A helical minibinder for a bacterial response regulator

The target is a response regulator from Breoghania sp. L-A4, or possibly one domain of it.

Target sequence: MFAKSPPALSNRIMIVDDDEDDIYLMDRAICRLEESGDFNIDLKLVLSGSEAVGEIDRGLVGHILPDKIFLDLNMPGVSGFDVLRHCKEHEILDKVAVVVITTASDQETHQAALDCGATCVRVKPHSFQELSDLFADLLDIKQCPAT

Starting binder sequence: GLEALRRRAEEIAREYEGRFNEKKLEKIREILDHSSTPEDYFELIEFILDNAAIAIAAQAAQQ

Backbone model:
Amino acid sequence: MFAKSPPALSNRIMIVDDDEDDIYLMDRAICRLEESGDFNIDLKLVLSGSEAVGEIDRGLVGHILPDKIFLDLNMPGVSGFDVLRHCKEHEILDKVAVVVITTASDQETHQAALDCGATCVRVKPHSFQELSDLFADLLDIKQCPAT
Amino acid sequence: GLEALRRRAEEIAREYEGRFNEKKLEKIREILDHSSTPEDYFELIEFILDNAAIAIAAQAAQQ
Repeated sequence: MFAKSPPALSNRIMIVDDDEDDIYLMDRAICRLEESGDFNIDLKLVLSGSEAVGEIDRGLVGHILPDKIFLDLNMPGVSGFDVLRHCKEHEILDKVAVVVITTASDQETHQAALDCGATCVRVKPHSFQELSDLFADLLDIKQCPAT
Repeated sequence: GLEALRRRAEEIAREYEGRFNEKKLEKIREILDHSSTPEDYFELIEFILDNAAIAIAAQAAQQ
């Protein structure tokens, strides 16, 4: 659950990925960025599409939505595409930037995510430093179109 | 240097490989193959040790 009173210049970030190893590395990368002092991050880690839909619904009721969702596509049950559709149906995509981070590199998958309302699509990096660089780029105001 | 850090990460991975499932072993290989900075290797070592500690604790609880 996000803090009720966001810090000044904070980023409310939700990361959705069913791969616990990827989540661990992403958490470590975000922690390293916060240690640098350049970013003020309110982070929520979500391990399933079903949980992500639940968090979005709670955010709608509580009037506290993330600024950005970093979203994996390939999840069992409720997929990343299902989460995107949920965001679109509730008309939150003007307020919440949904960045798809996927292992898929093919244009067809990337375009499908964009057609479903993704703000942008990035290929999931395999190293810690590349993850750290990716998150630094995505948290920079000029690299995030929803700002 | 960097070669020494890579060798250290490989040694630690080999020491604990018998405690990991196939998915975890594949993740370790992916990280290693894409590691190019000292920070990459430090994070890989922490990843291996953290996951090994969890696996050891879980295995001890089964006995």

The site includes an acidic stretch from Asp19 to Asp22, a helical face bearing Tyr24, Leu25, Arg28 and Arg32, and a loop-to-helix segment from Pro125 to Gln129. The 63-residue binder meets it mainly with its second and third helices. All structures and effects here come from computational prediction, not measurement. Each variant is compared with the baseline, the best design so far, and every substitution is in the binder.

The first variant combines K27A and H34Y and is predicted to destabilize the complex. In the starting design, binder Lys27 forms salt bridges with the target's Asp19 and Asp22 and rests against Asp21, while binder His34 lies against the target's His126 and Ser127. The variant cannot be placed reliably, and either the lost charge or the larger ring could be responsible.

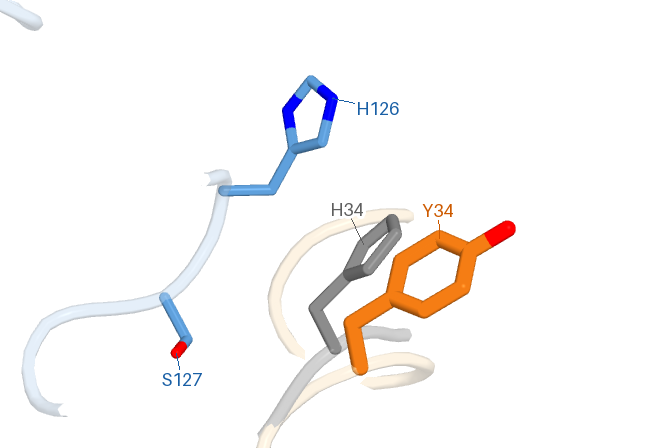
H34Y overlaid on the baseline pose beside His126 and Ser127, with the old side chain gray, the new one orange and target residues blue. Dashes in these pictures mark polar contacts in a single prediction; only those that persist from model to model count as bonds in the text.

With I31L, predicted affinity decreases sharply. Binder Ile31 makes a hydrophobic contact with the target's Leu25, and the variant has no dependable binding geometry. Leucine is equally nonpolar but branches farther from the backbone, so shape may matter in this setting.

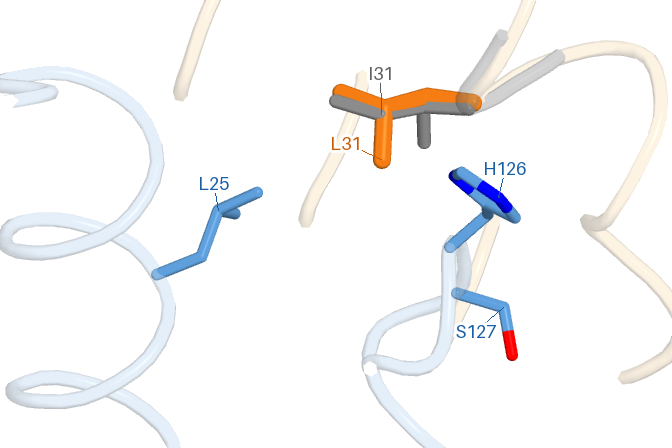
I31L overlaid on the baseline pose, with the target's Leu25, His126 and Ser127.

K27E is strongly disfavored by the calculation. It puts a carboxylate where the lysine paired with the target's Asp19 and Asp22. No clear docking emerges, but repulsion from this acidic stretch is a likely cause.

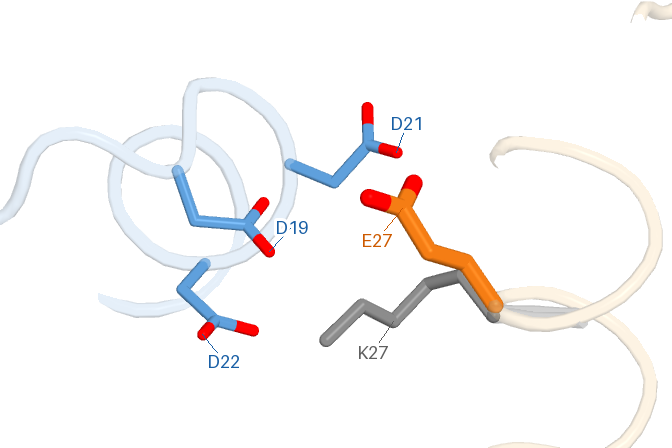
K27E overlaid on the baseline pose, with the target's Asp19, Asp21 and Asp22.

A60L brings a large predicted gain and enters the baseline. Neither alanine nor leucine at this position, near the end of the third helix, touches the target consistently, so the contacts do not explain the result. The leucine might improve packing within the binder.

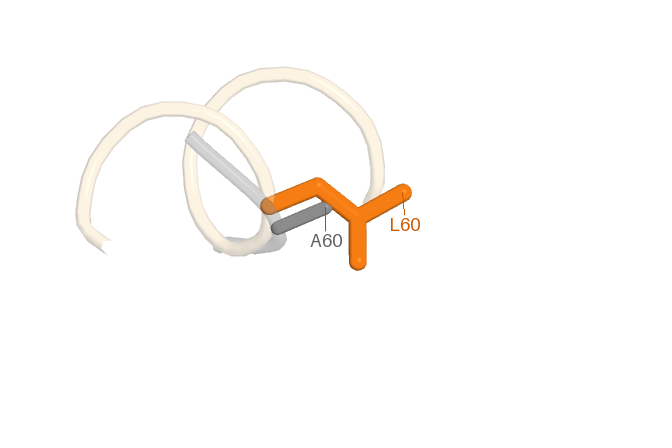
A60L, with no target residue near enough to show.

D40Q is predicted to be very harmful. Binder Asp40 hydrogen-bonds to the backbone of the target's Gln129, and with glutamine the binding mode becomes uncertain. A short carboxylate is well suited to accepting bonds from backbone NH groups, which a longer, neutral amide may do less well.

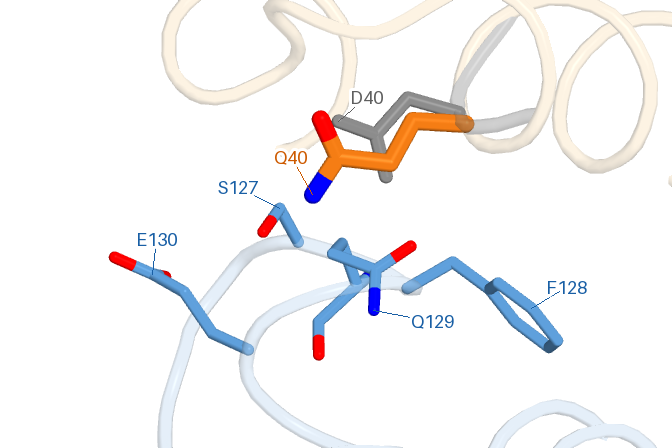
D40Q overlaid on the baseline pose, with the target's Ser127, Phe128, Gln129 and Glu130.

Predicted affinity falls steeply with S35Y. Binder Ser35, in the loop between the two contacting helices, only grazes the target's Ser127. The variant has no reliable placement, possibly because a bulky ring crowds this edge or distorts the loop.

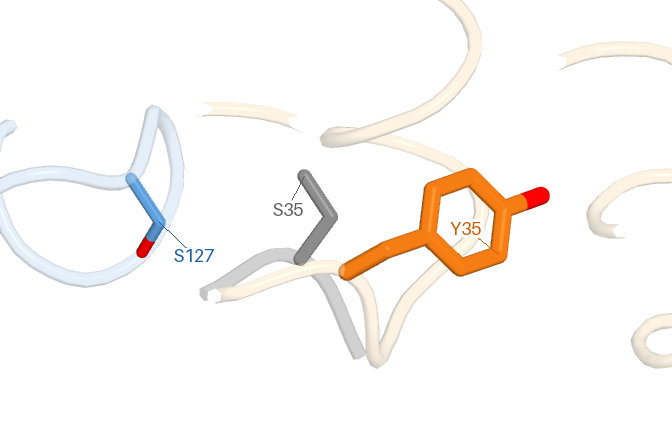
S35Y overlaid on the baseline pose, with the target's Ser127.

I54K is predicted to stabilize the complex and joins A60L in the baseline. Neither side chain holds a lasting contact with the target in this comparison. Replacing a hydrophobic group with a charged one may suit a solvent-exposed part of the third helix.

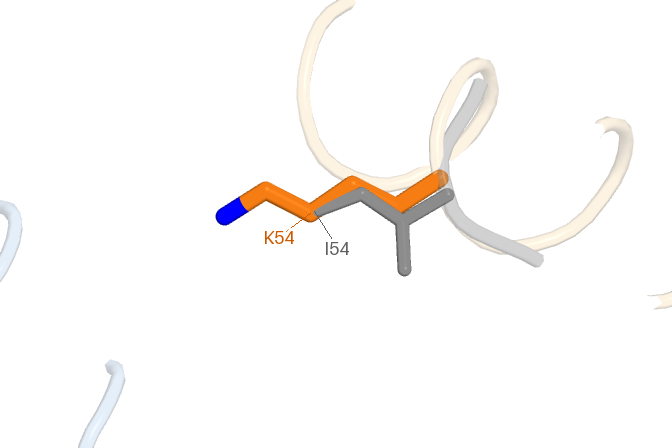
I54K, with no target residue within drawing range.

N51Q leaves predicted affinity essentially unchanged and is not kept. Both amides merely brush the target's Asp21. Binder Asp50 loses its hydrogen bond to the target's Tyr24, with little apparent cost.

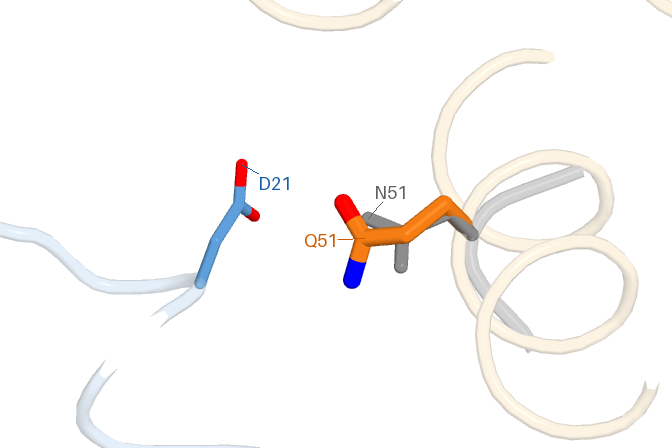
N51Q beside the target's Asp21.

I31S produces a large predicted loss. In this baseline, binder Ile31 lightly touches the target's Leu25 and His126, whereas serine retains only the slight contact with His126. A small polar group probably leaves Leu25 poorly covered, and a regained salt bridge from binder Lys27 to the target's Asp19 does not compensate.

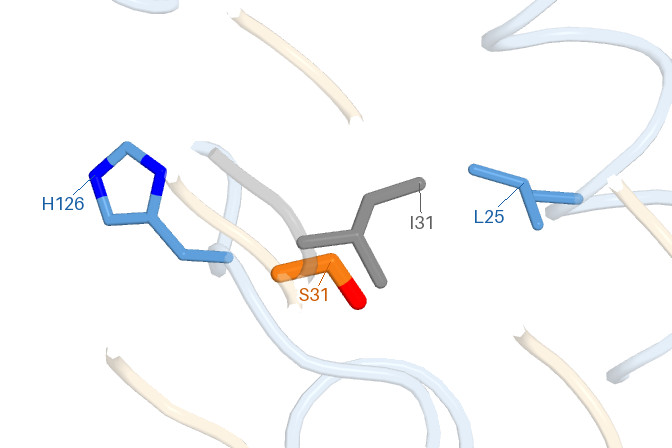
I31S with the target's Leu25 and His126.

Together, I31L and F42D are favored by the calculation, and both pass into the baseline. Binder Leu31 sits firmly against the target's Leu25, which isoleucine was only skimming, and binder Lys24 gains a salt bridge to the target's Glu20. Position 42 has no persistent target contact as either phenylalanine or aspartate. Neither substitution can be credited alone. Since I31L by itself was strongly disfavored in the starting design, its effect appears to depend on the surrounding sequence.

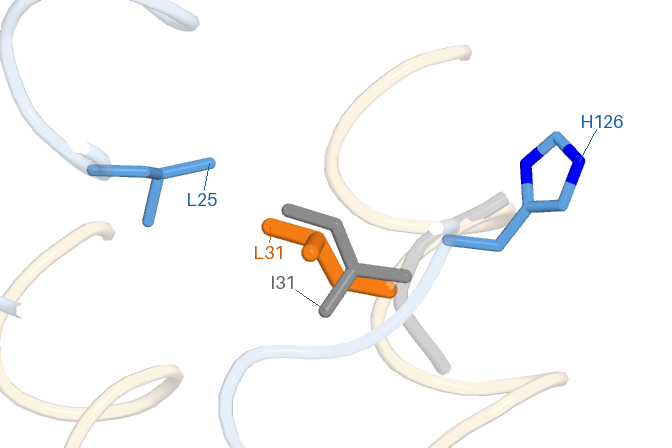
I31L with the target's Leu25 and His126.

E43A is predicted to be harmless but offers no gain, so the baseline stands. Binder Glu43 pairs with the target's Arg28 and Arg32 and lies against Phe128, and alanine keeps only the Phe128 contact. Binder Glu46 takes over the salt bridges to the arginines, which may explain the tolerance. The binder also gives up contacts from Lys24, Glu30 and Glu39 to the target's Glu20, His126 and Phe128, respectively.

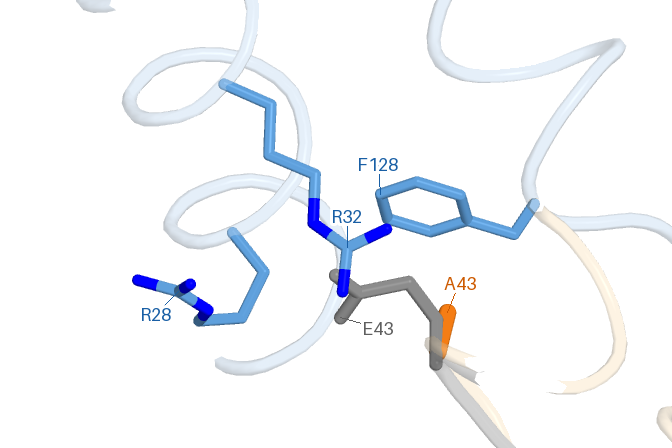
E43A with the target's Arg28, Arg32 and Phe128.

A52G is predicted to destabilize the complex severely. Binder Ala52 has no regular contact with the target, yet the variant cannot be docked with confidence. Glycine makes the backbone more flexible and may weaken the third helix, which carries much of the interface.

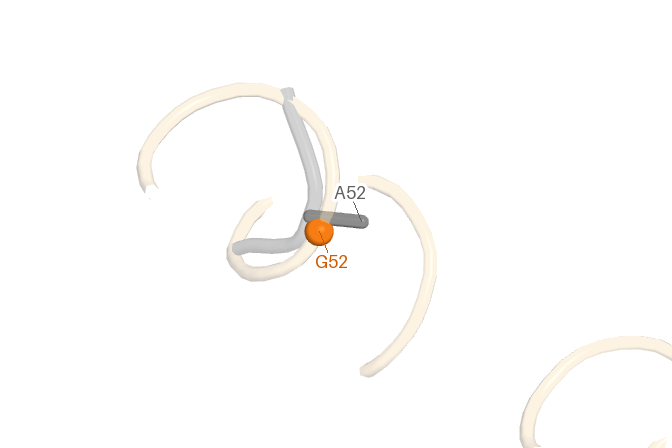
A52G overlaid on the baseline pose, with no target residue close enough to show.

For Q59R, the calculation gives a large loss. Neither glutamine nor arginine engages the target consistently from this part of the third helix, and the contacts offer no explanation.

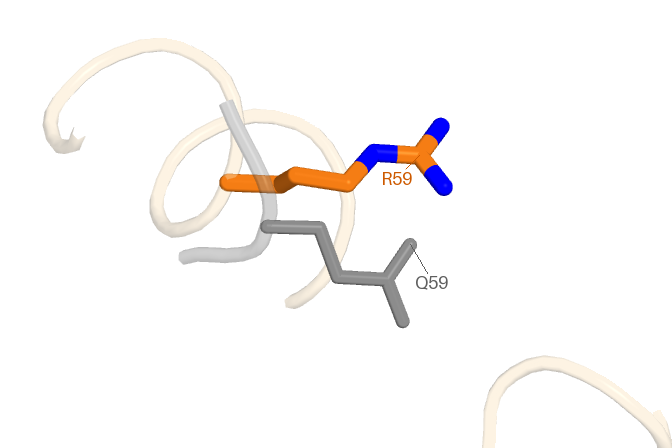
Q59R, with no target residue near enough to draw.

F47Y markedly decreases predicted affinity. Binder Phe47 nestles against the target's Asp21, Tyr24 and Leu25. Tyrosine keeps the Asp21 and Tyr24 contacts and adds a hydrogen bond to Asp21, but loses Leu25. Binder Lys23 gains a salt bridge to the target's Asp21, while binder Lys24 and Glu30 release the target's Glu20 and His126. The hydroxyl seems to shift the ring, trading hydrophobic packing for a less useful polar bond.

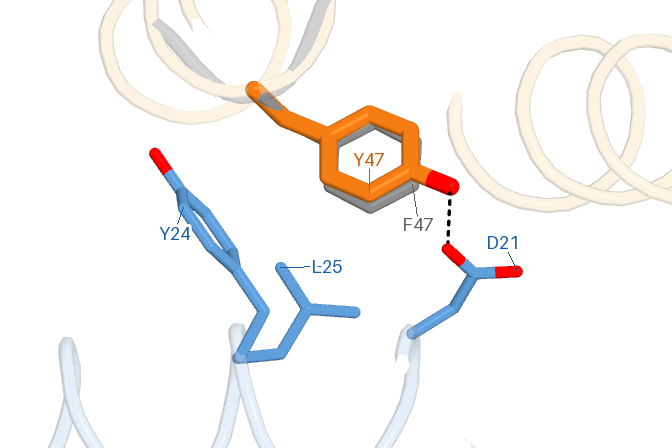
F47Y with the target's Asp21, Tyr24 and Leu25.

Q62A has no appreciable predicted effect and is not retained. Neither residue makes a sustained target contact from the binder's C-terminal tip. The salt bridge from binder Lys24 to the target's Glu20 disappears, suggesting that it contributes little.

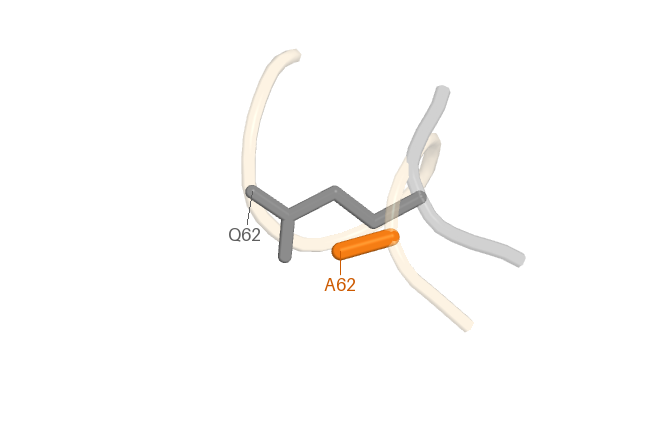
Q62A, with no target residue close enough to appear.

K54L is heavily disfavored by the calculation. Binder Lys54 now just reaches the target's Tyr24, and the leucine variant has no well-defined binding mode. So light a contact hardly explains the loss, but lysine has outperformed both isoleucine and leucine here, which suggests a preference for a charged or polar side chain.

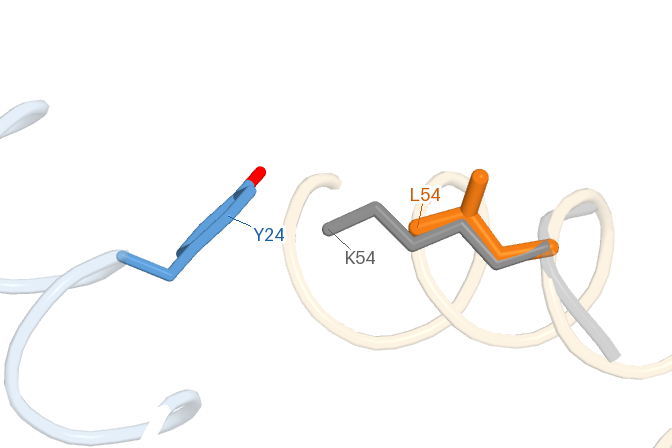
K54L overlaid on the baseline pose, with the target's Tyr24.

The best design carries I31L, F42D, I54K and A60L. It is strongly favored over the starting design by the calculation, and its interface is modelled with confidence.

Final binder sequence: GLEALRRRAEEIAREYEGRFNEKKLEKIRELLDHSSTPEDYDELIEFILDNAAKAIAAQLAQQ

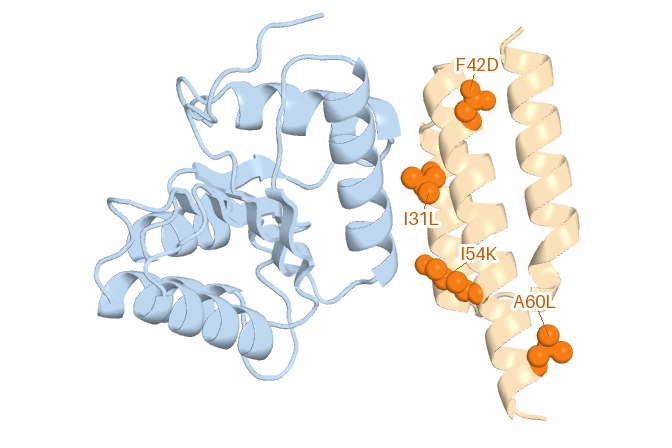
The final complex, with the target pale blue, the binder pale orange and the substituted side chains as orange spheres.

For this target, the predictions favor a nonpolar center flanked by complementary charges. Binder Phe47 covers the target's Tyr24 and Leu25, and position 31 needs a hydrophobic side chain against Leu25, with leucine favored only in the later background that includes Asp42. Binder Lys23, Lys24 and Lys27 face the target's acidic stretch. An acidic group should meet the target's Arg28 and Arg32, although binder Glu46 can apparently stand in for Glu43. Binder Asp40 bonds to the backbone of the target's Phe128 and Gln129, while binder Glu30 and His34 border the target's His126.

The calculations disfavor a negative charge at binder position 27, serine at 31, a bulky ring at 35, glutamine at 40 and an added hydroxyl at 47. Positions with little or no target contact matter too: along the third helix, the predictions favor Lys54 and Leu60 and argue against glycine at 52 and arginine at 59.